Designing a minibinder against a bacterial DNA polymerase beta domain protein

The target is a region of a bacterial DNA polymerase beta domain protein. Its sequence is: MQSTDKLLKTLQDFKQKHAQEYGLLEIGLFGSVARGELKESSDVDVVIRIERPDLFLLAGLKSELEEVLQCPVDIVTYRENMNPFLKRRIDKEALYA

The site includes a largely nonpolar helical patch (L55, F56, L58, A59) with D54 beside it, strands carrying D45, D74, I75 and V76, and a stretch running from R79 through N83, F85 and L86 to R89.

The starting binder has 67 residues: QSYISAIQTRKFIDKNGTEFEGYAVIEESPERPRLYLFFYDIKKGEFPPEQEKEHKDVLDKLIKVLQ

Predicted structure:
Amino acid sequence: MQSTDKLLKTLQDFKQKHAQEYGLLEIGLFGSVARGELKESSDVDVVIRIERPDLFLLAGLKSELEEVLQCPVDIVTYRENMNPFLKRRIDKEALYA
Amino acid sequence: QSYISAIQTRKFIDKNGTEFEGYAVIEESPERPRLYLFFYDIKKGEFPPEQEKEHKDVLDKLIKVLQ
Repeated sequence: MQSTDKLLKTLQDFKQKHAQEYGLLEIGLFGSVARGELKESSDVDVVIRIERPDLFLLAGLKSELEEVLQCPVDIVTYRENMNPFLKRRIDKEALYA
Repeated sequence: QSYISAIQTRKFIDKNGTEFEGYAVIEESPERPRLYLFFYDIKKGEFPPEQEKEHKDVLDKLIKVLQ
């Protein structure tokens, strides 16, 4: 698995290239990768904000991120009414590109 | 203790003219939400067998919500 710093740089390049296409406002890492815990669990937790929530757009975004990062991605849209424990965790540990 | 928190549907037509009803689904759990895509073949009246096999629990929840 790539380092957290390298993953963030890849997300930054991805954001620059695809922001218009997806209406991508923010993209970041959270979870074990954001904490620097390199585990075999292999999933990269990604949080995003997009201008117009569209689950099919989100699915395409997830697929492209998996190709670029070369690992499984769990993607989450940040919402004020999201699960409160997840929201608190993202607020604490997310590293935005 | 997971549940479906969001469903979005959209029609798709593949290159062969086959019509599908697409379902984008968010399943919430204490650990994290997960995003799933299901494609319902409108003429056959079924989800592809591999979707029913691979993600049966989520698909069963989706079908219940749609009824």

It faces the target with three strands and the loop joining the second and third. All structures and changes in binding described here are computed, and none is measured. Each variant is compared with its parent, the best design up to that point.

1. What happens when the binder takes I26->T and P33->E together? The variant outperforms the parent in silico. On the second strand, T26 touches the target's L55 as isoleucine does. On the third, P33 rests against the target's V76 and L86, whereas E33 keeps V76, hydrogen-bonds to T77 and its backbone, and forms a salt bridge with R79. Binder R32 loses its salt bridge to D74. The glutamate's new polar partners are a plausible source of the gain, though neither mutation is tested alone. Both carry forward.

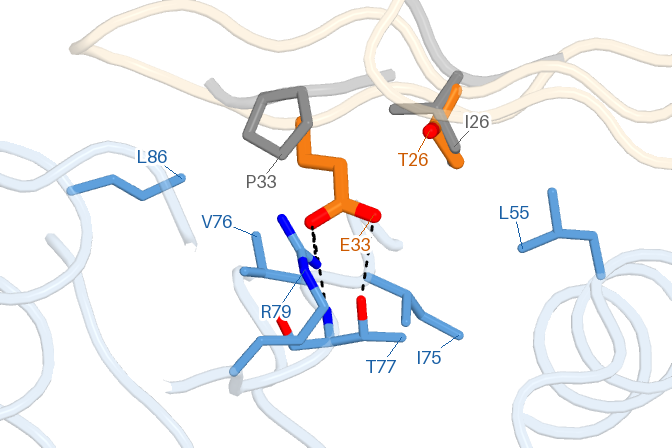
I26->T and P33->E near target L55, V76, T77, R79 and L86, with old side chains gray, new ones orange and target residues blue. Dashes in these pictures mark polar contacts in a single prediction; the discussion ignores those that don't recur across predictions.

2. How does the second strand respond to A24->P with E28->F? The calculation strongly disfavors the pair and finds no reliable placement for the binder. In the parent, A24 lies against the target's L55 and F56, while E28 pairs with R79 and hydrogen-bonds to the backbone of N83. Proline lacks the amide hydrogen that strands use to pair, and phenylalanine cannot replace a carboxylate, so either could be responsible.

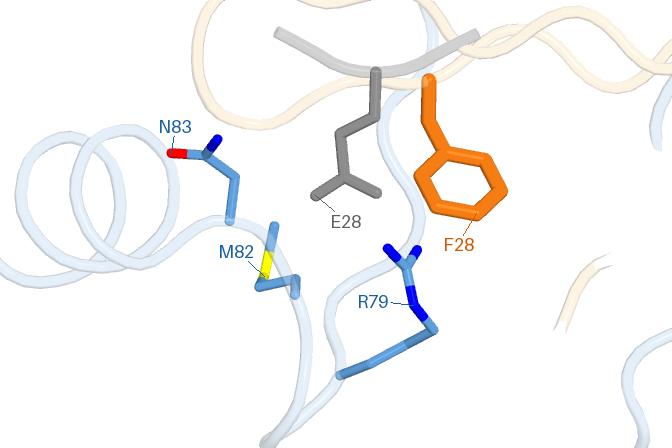
E28->F near target R79, M82 and N83, with the variant overlaid on the parent's pose.

3. Does it matter if the binder's loop takes E31->D? Predicted binding is essentially unchanged. E31 hydrogen-bonds through its backbone to the target's R89, while the shorter D31 only grazes N83, L86 and R89. Elsewhere, binder L35 gains contact with L55 and E33 loses a hydrogen bond to T77. These small changes may offset one another, and the parent stays.

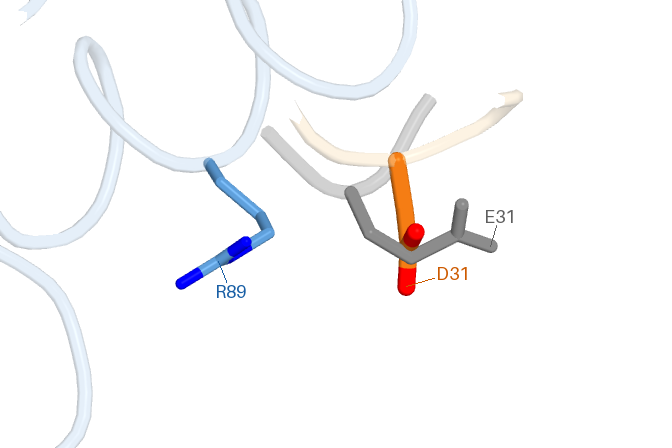
E31->D beside target R89.

4. What does A24->L do alone? It is predicted to diminish binding sharply, leaving no dependable model of the complex. The alanine's methyl group sits against the target's L55 and F56. Leucine suits that nonpolar chemistry, but there is probably too little room for it.

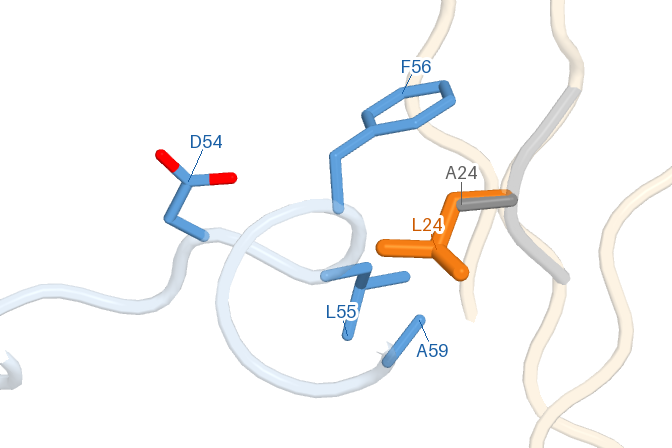
A24->L near target D54, L55, F56 and A59, with the variant superposed on the parent's pose.

5. What follows from P30->K in the binder's loop? The modelled interaction gets stronger. K30 keeps the proline's contact with the target's F85 and adds a backbone hydrogen bond to N83, which binder S29 and E28 also engage. Binder Q8 gains contact with F56 but loses a hydrogen bond to P53, T26 leaves L55, and E28 gives up R79. Lysine makes no salt bridge here, so the benefit may come from freeing the backbone of the proline ring and letting the loop settle around N83. The new parent carries I26->T, P30->K and P33->E.

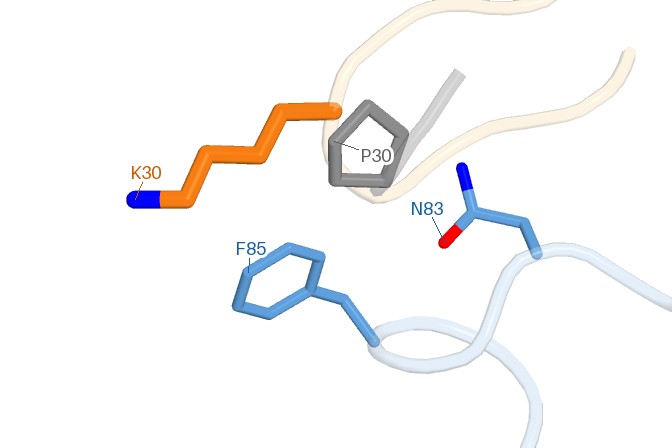
P30->K beside target N83 and F85.

6. How do E31->D and E46->K fare on this parent? The predicted effect is strongly negative. D31 keeps the backbone hydrogen bond to the target's R89 but loses the glutamate's contact with F85. Binder E28 and K30 lose their hydrogen bonds to N83, and R32 its salt bridge to D45. Binder position 46, in a loop, has no lasting target contact with either residue. The charge reversal could act indirectly, or E31->D could cost more in the altered loop; the pair cannot separate these explanations.

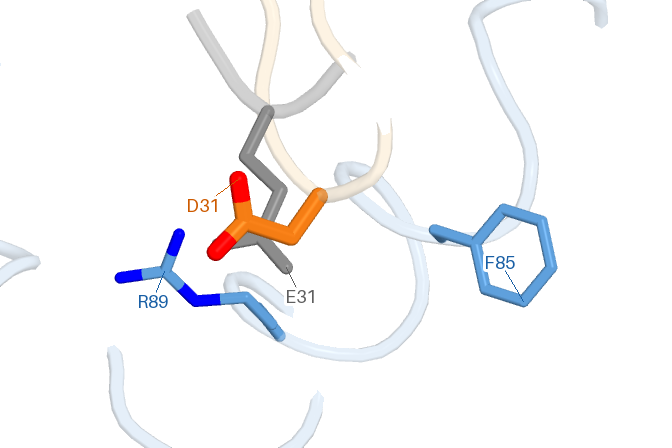
E31->D beside target F85 and R89.

7. What about E31->D combined with L35->W? This variant underperforms by a wide margin in silico, and its position on the target is uncertain. In the parent, E31 touches the target's F85, and L35 on the third strand nestles among L55, L58, A59 and I75. Tryptophan may be too bulky for that space, though the accompanying loop mutation prevents firm attribution.

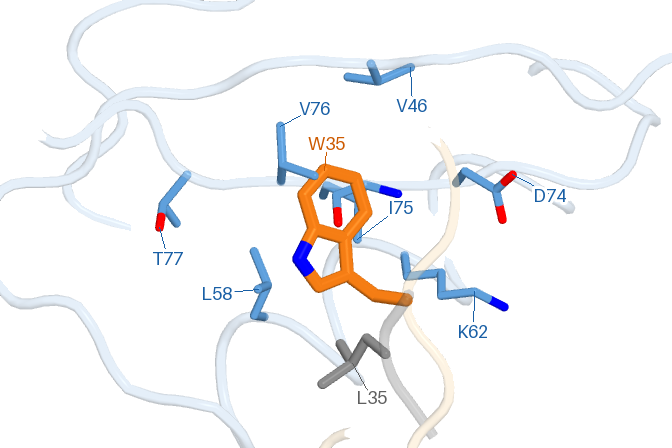
L35->W near target L58, K62, I75 and their neighbors, with the variant overlaid on the parent's pose.

8. What is the effect of R10->Y on the first strand? Predicted binding falls steeply, and no trustworthy bound arrangement emerges. R10 forms a salt bridge with the target's D54 while lying against F56. Tyrosine could offer a ring to F56 but no positive charge to D54, which suggests that the charge pairing matters.

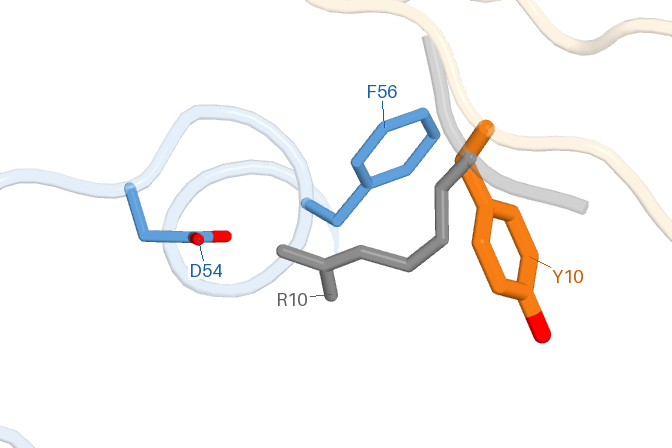
R10->Y beside target D54 and F56.

9. Do A6->S and V25->I make a difference? They are heavily disfavored by the calculation, and the binder shifts on the target. A6 on the first strand and V25 on the second only brush the target's L55, and neither replacement holds a lasting contact. Losing such faint contacts does not explain so large an effect.

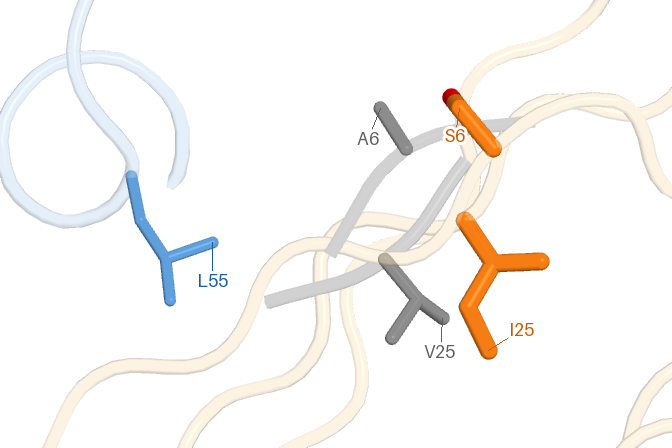
A6->S and V25->I near target L55.

10. What comes of E28->D on the second strand? The modelled interaction gets weaker. E28 hydrogen-bonds to the target's N83, whereas D28 has no persistent partner. Binder R34 gains a salt bridge to D43, but the net effect is still negative. Aspartate keeps the charge and is one carbon shorter, so reach seems to count here.

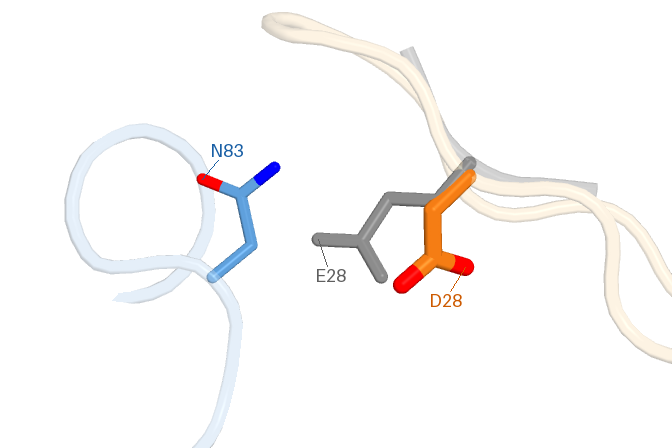
E28->D beside target N83.

11. How does the calculation treat Q8->M with G22->E? It strongly disfavors them and cannot place the binder with any certainty. Q8 on the first strand hydrogen-bonds to the backbone of the target's L55 and rests against L55 and F56, while G22 on the second just skims F56. Methionine cannot donate that hydrogen bond, and glutamate adds bulk and charge near a nonpolar patch. Either could account for the result.

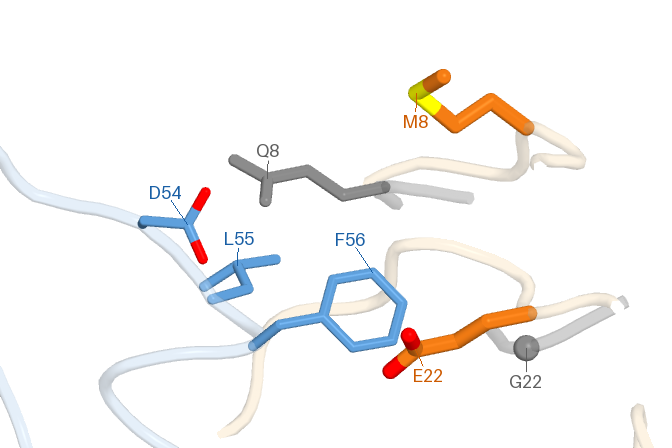
Q8->M and G22->E near target D54, L55 and F56, with the variant superposed on the parent's pose.

12. What does E33->I do on the third strand? The predicted effect is large and negative, with no convincing model of the complex. E33 lies against the target's V76 and forms a salt bridge with R79. Isoleucine might suit V76 but cannot pair with arginine, so nonpolar contact alone appears insufficient.

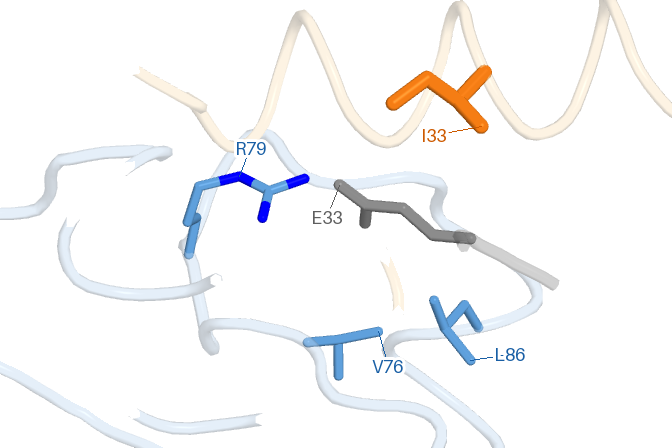
E33->I near target V76, R79 and L86, with the variant overlaid on the parent's pose.

13. Where do E28->L and L35->Y lead? The variant falls far short of the parent in silico, and its binding mode is unresolved. Leucine at 28 cannot make the glutamate's hydrogen bond to the target's N83. Tyrosine at 35 brings a larger, more polar group to the space among L55, L58, A59 and I75. Both may contribute.

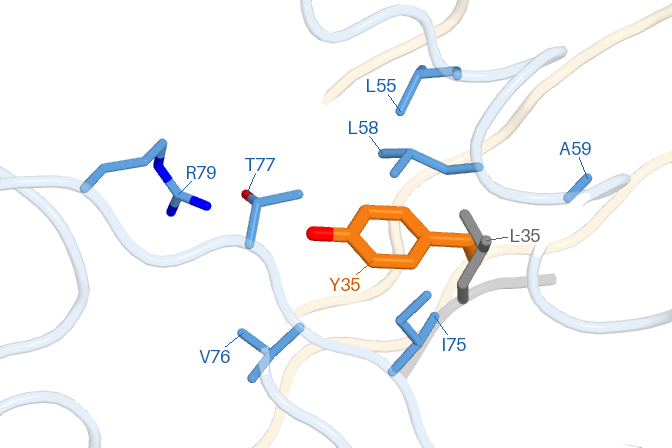
L35->Y near target L55, L58, A59, I75 and T77.

14. How about L35->M on its own? It is predicted to diminish binding greatly. The binder moves, and M35 keeps none of the leucine's contacts with the target's L55, L58, A59 and I75. Binder E31 also loses its hydrogen bond to R89, and R32 its salt bridges to D45 and D74. Methionine is nonpolar and similar in size, so leucine's branched shape may be what seats the strand.

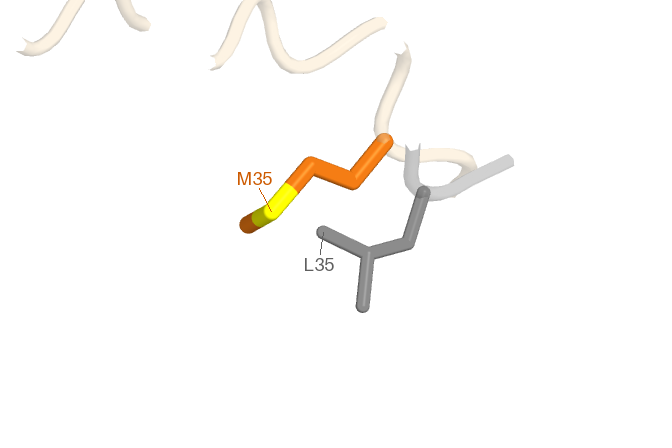
L35->M, with the parent overlaid on the variant's pose.

15. And L35->Y by itself? The modelled interaction becomes much weaker. Y35 still touches the target's L58 and I75 and adds a hydrogen bond to T77, but it loses L55 and A59. The new bond apparently cannot make up for a poorer nonpolar fit. This mutation could therefore have sufficed for the drop in variant 13.

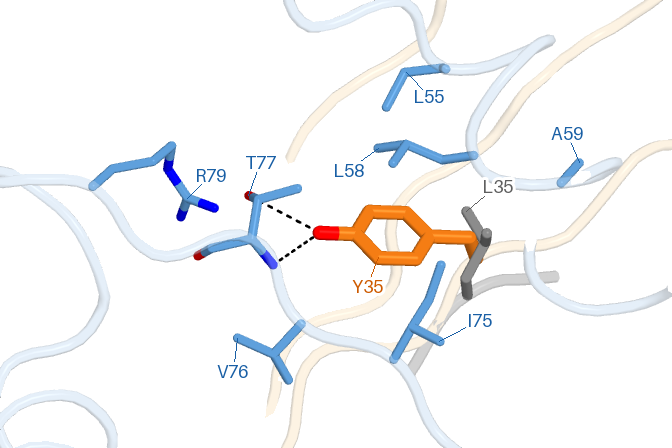
L35->Y among target L55, L58, A59, I75, V76, T77 and R79.

16. What results from T9->M with E33->V? The pair is strongly disfavored by the calculation, which settles on no credible placement. T9 on the first strand has only a glancing contact with the target's F56, while E33 engages V76 and R79. Valine, like isoleucine, removes the charge that pairs with R79. That is a likely cause, although methionine's share is unknown.

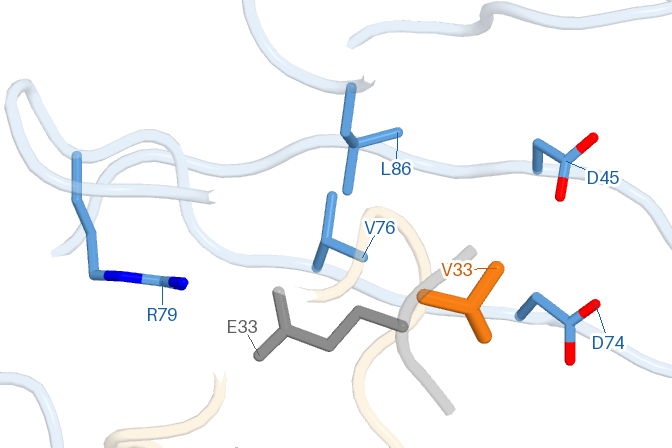
E33->V near target V76, R79 and L86, with the variant superposed on the parent's pose.

17. How do E28->Q and R34->Y compare with the parent? They underperform in silico. Q28 only grazes the target's N83, where glutamate makes a hydrogen bond. On the third strand, Y34 leans against D74 in place of the arginine's salt bridge. Binder T26 regains contact with L55. Both mutations trade a polar interaction for a looser contact, and either may explain the decline.

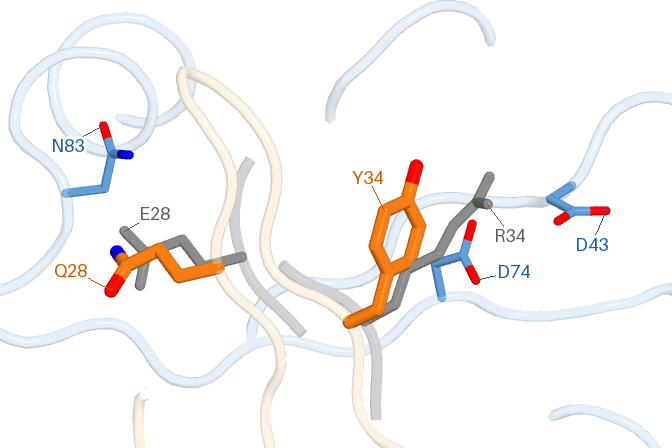
E28->Q and R34->Y near target D43, D74 and N83.

The best design overall is variant 5, with I26->T, P30->K and P33->E. It is predicted to bind far better than the start, and its interface is modelled with confidence. Its sequence is: QSYISAIQTRKFIDKNGTEFEGYAVTEESKERERLYLFFYDIKKGEFPPEQEKEHKDVLDKLIKVLQ

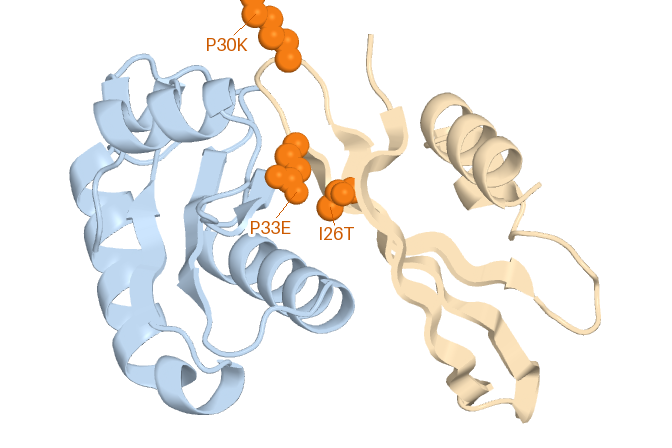
The final complex, with the target pale blue, the binder pale orange and the side chains that differ from the start as orange spheres.

For the target's nonpolar patch, the predictions favor a close fit: leucine at binder position 35 among L55, L58, A59 and I75, and a small alanine at 24 against L55 and F56. Binder Q8 and L37 also cover this patch, though neither is tested alone.

Around the patch, they favor complementary charges. Binder R10 pairs with the target's D54, E33 with R79, and R32 and R34 with the acidic surface at D45 and D74, although the roles of R32 and R34 are not isolated. Toward the target's N83 and F85, they prefer the reach of glutamate at binder position 28 and lysine over proline at 30, with the backbone of E31 bonding to R89.

The calculations argue against extra bulk at 24, methionine or aromatic rings at 35, a shorter acid at 28, and uncharged replacements at 10 or 33 in this design.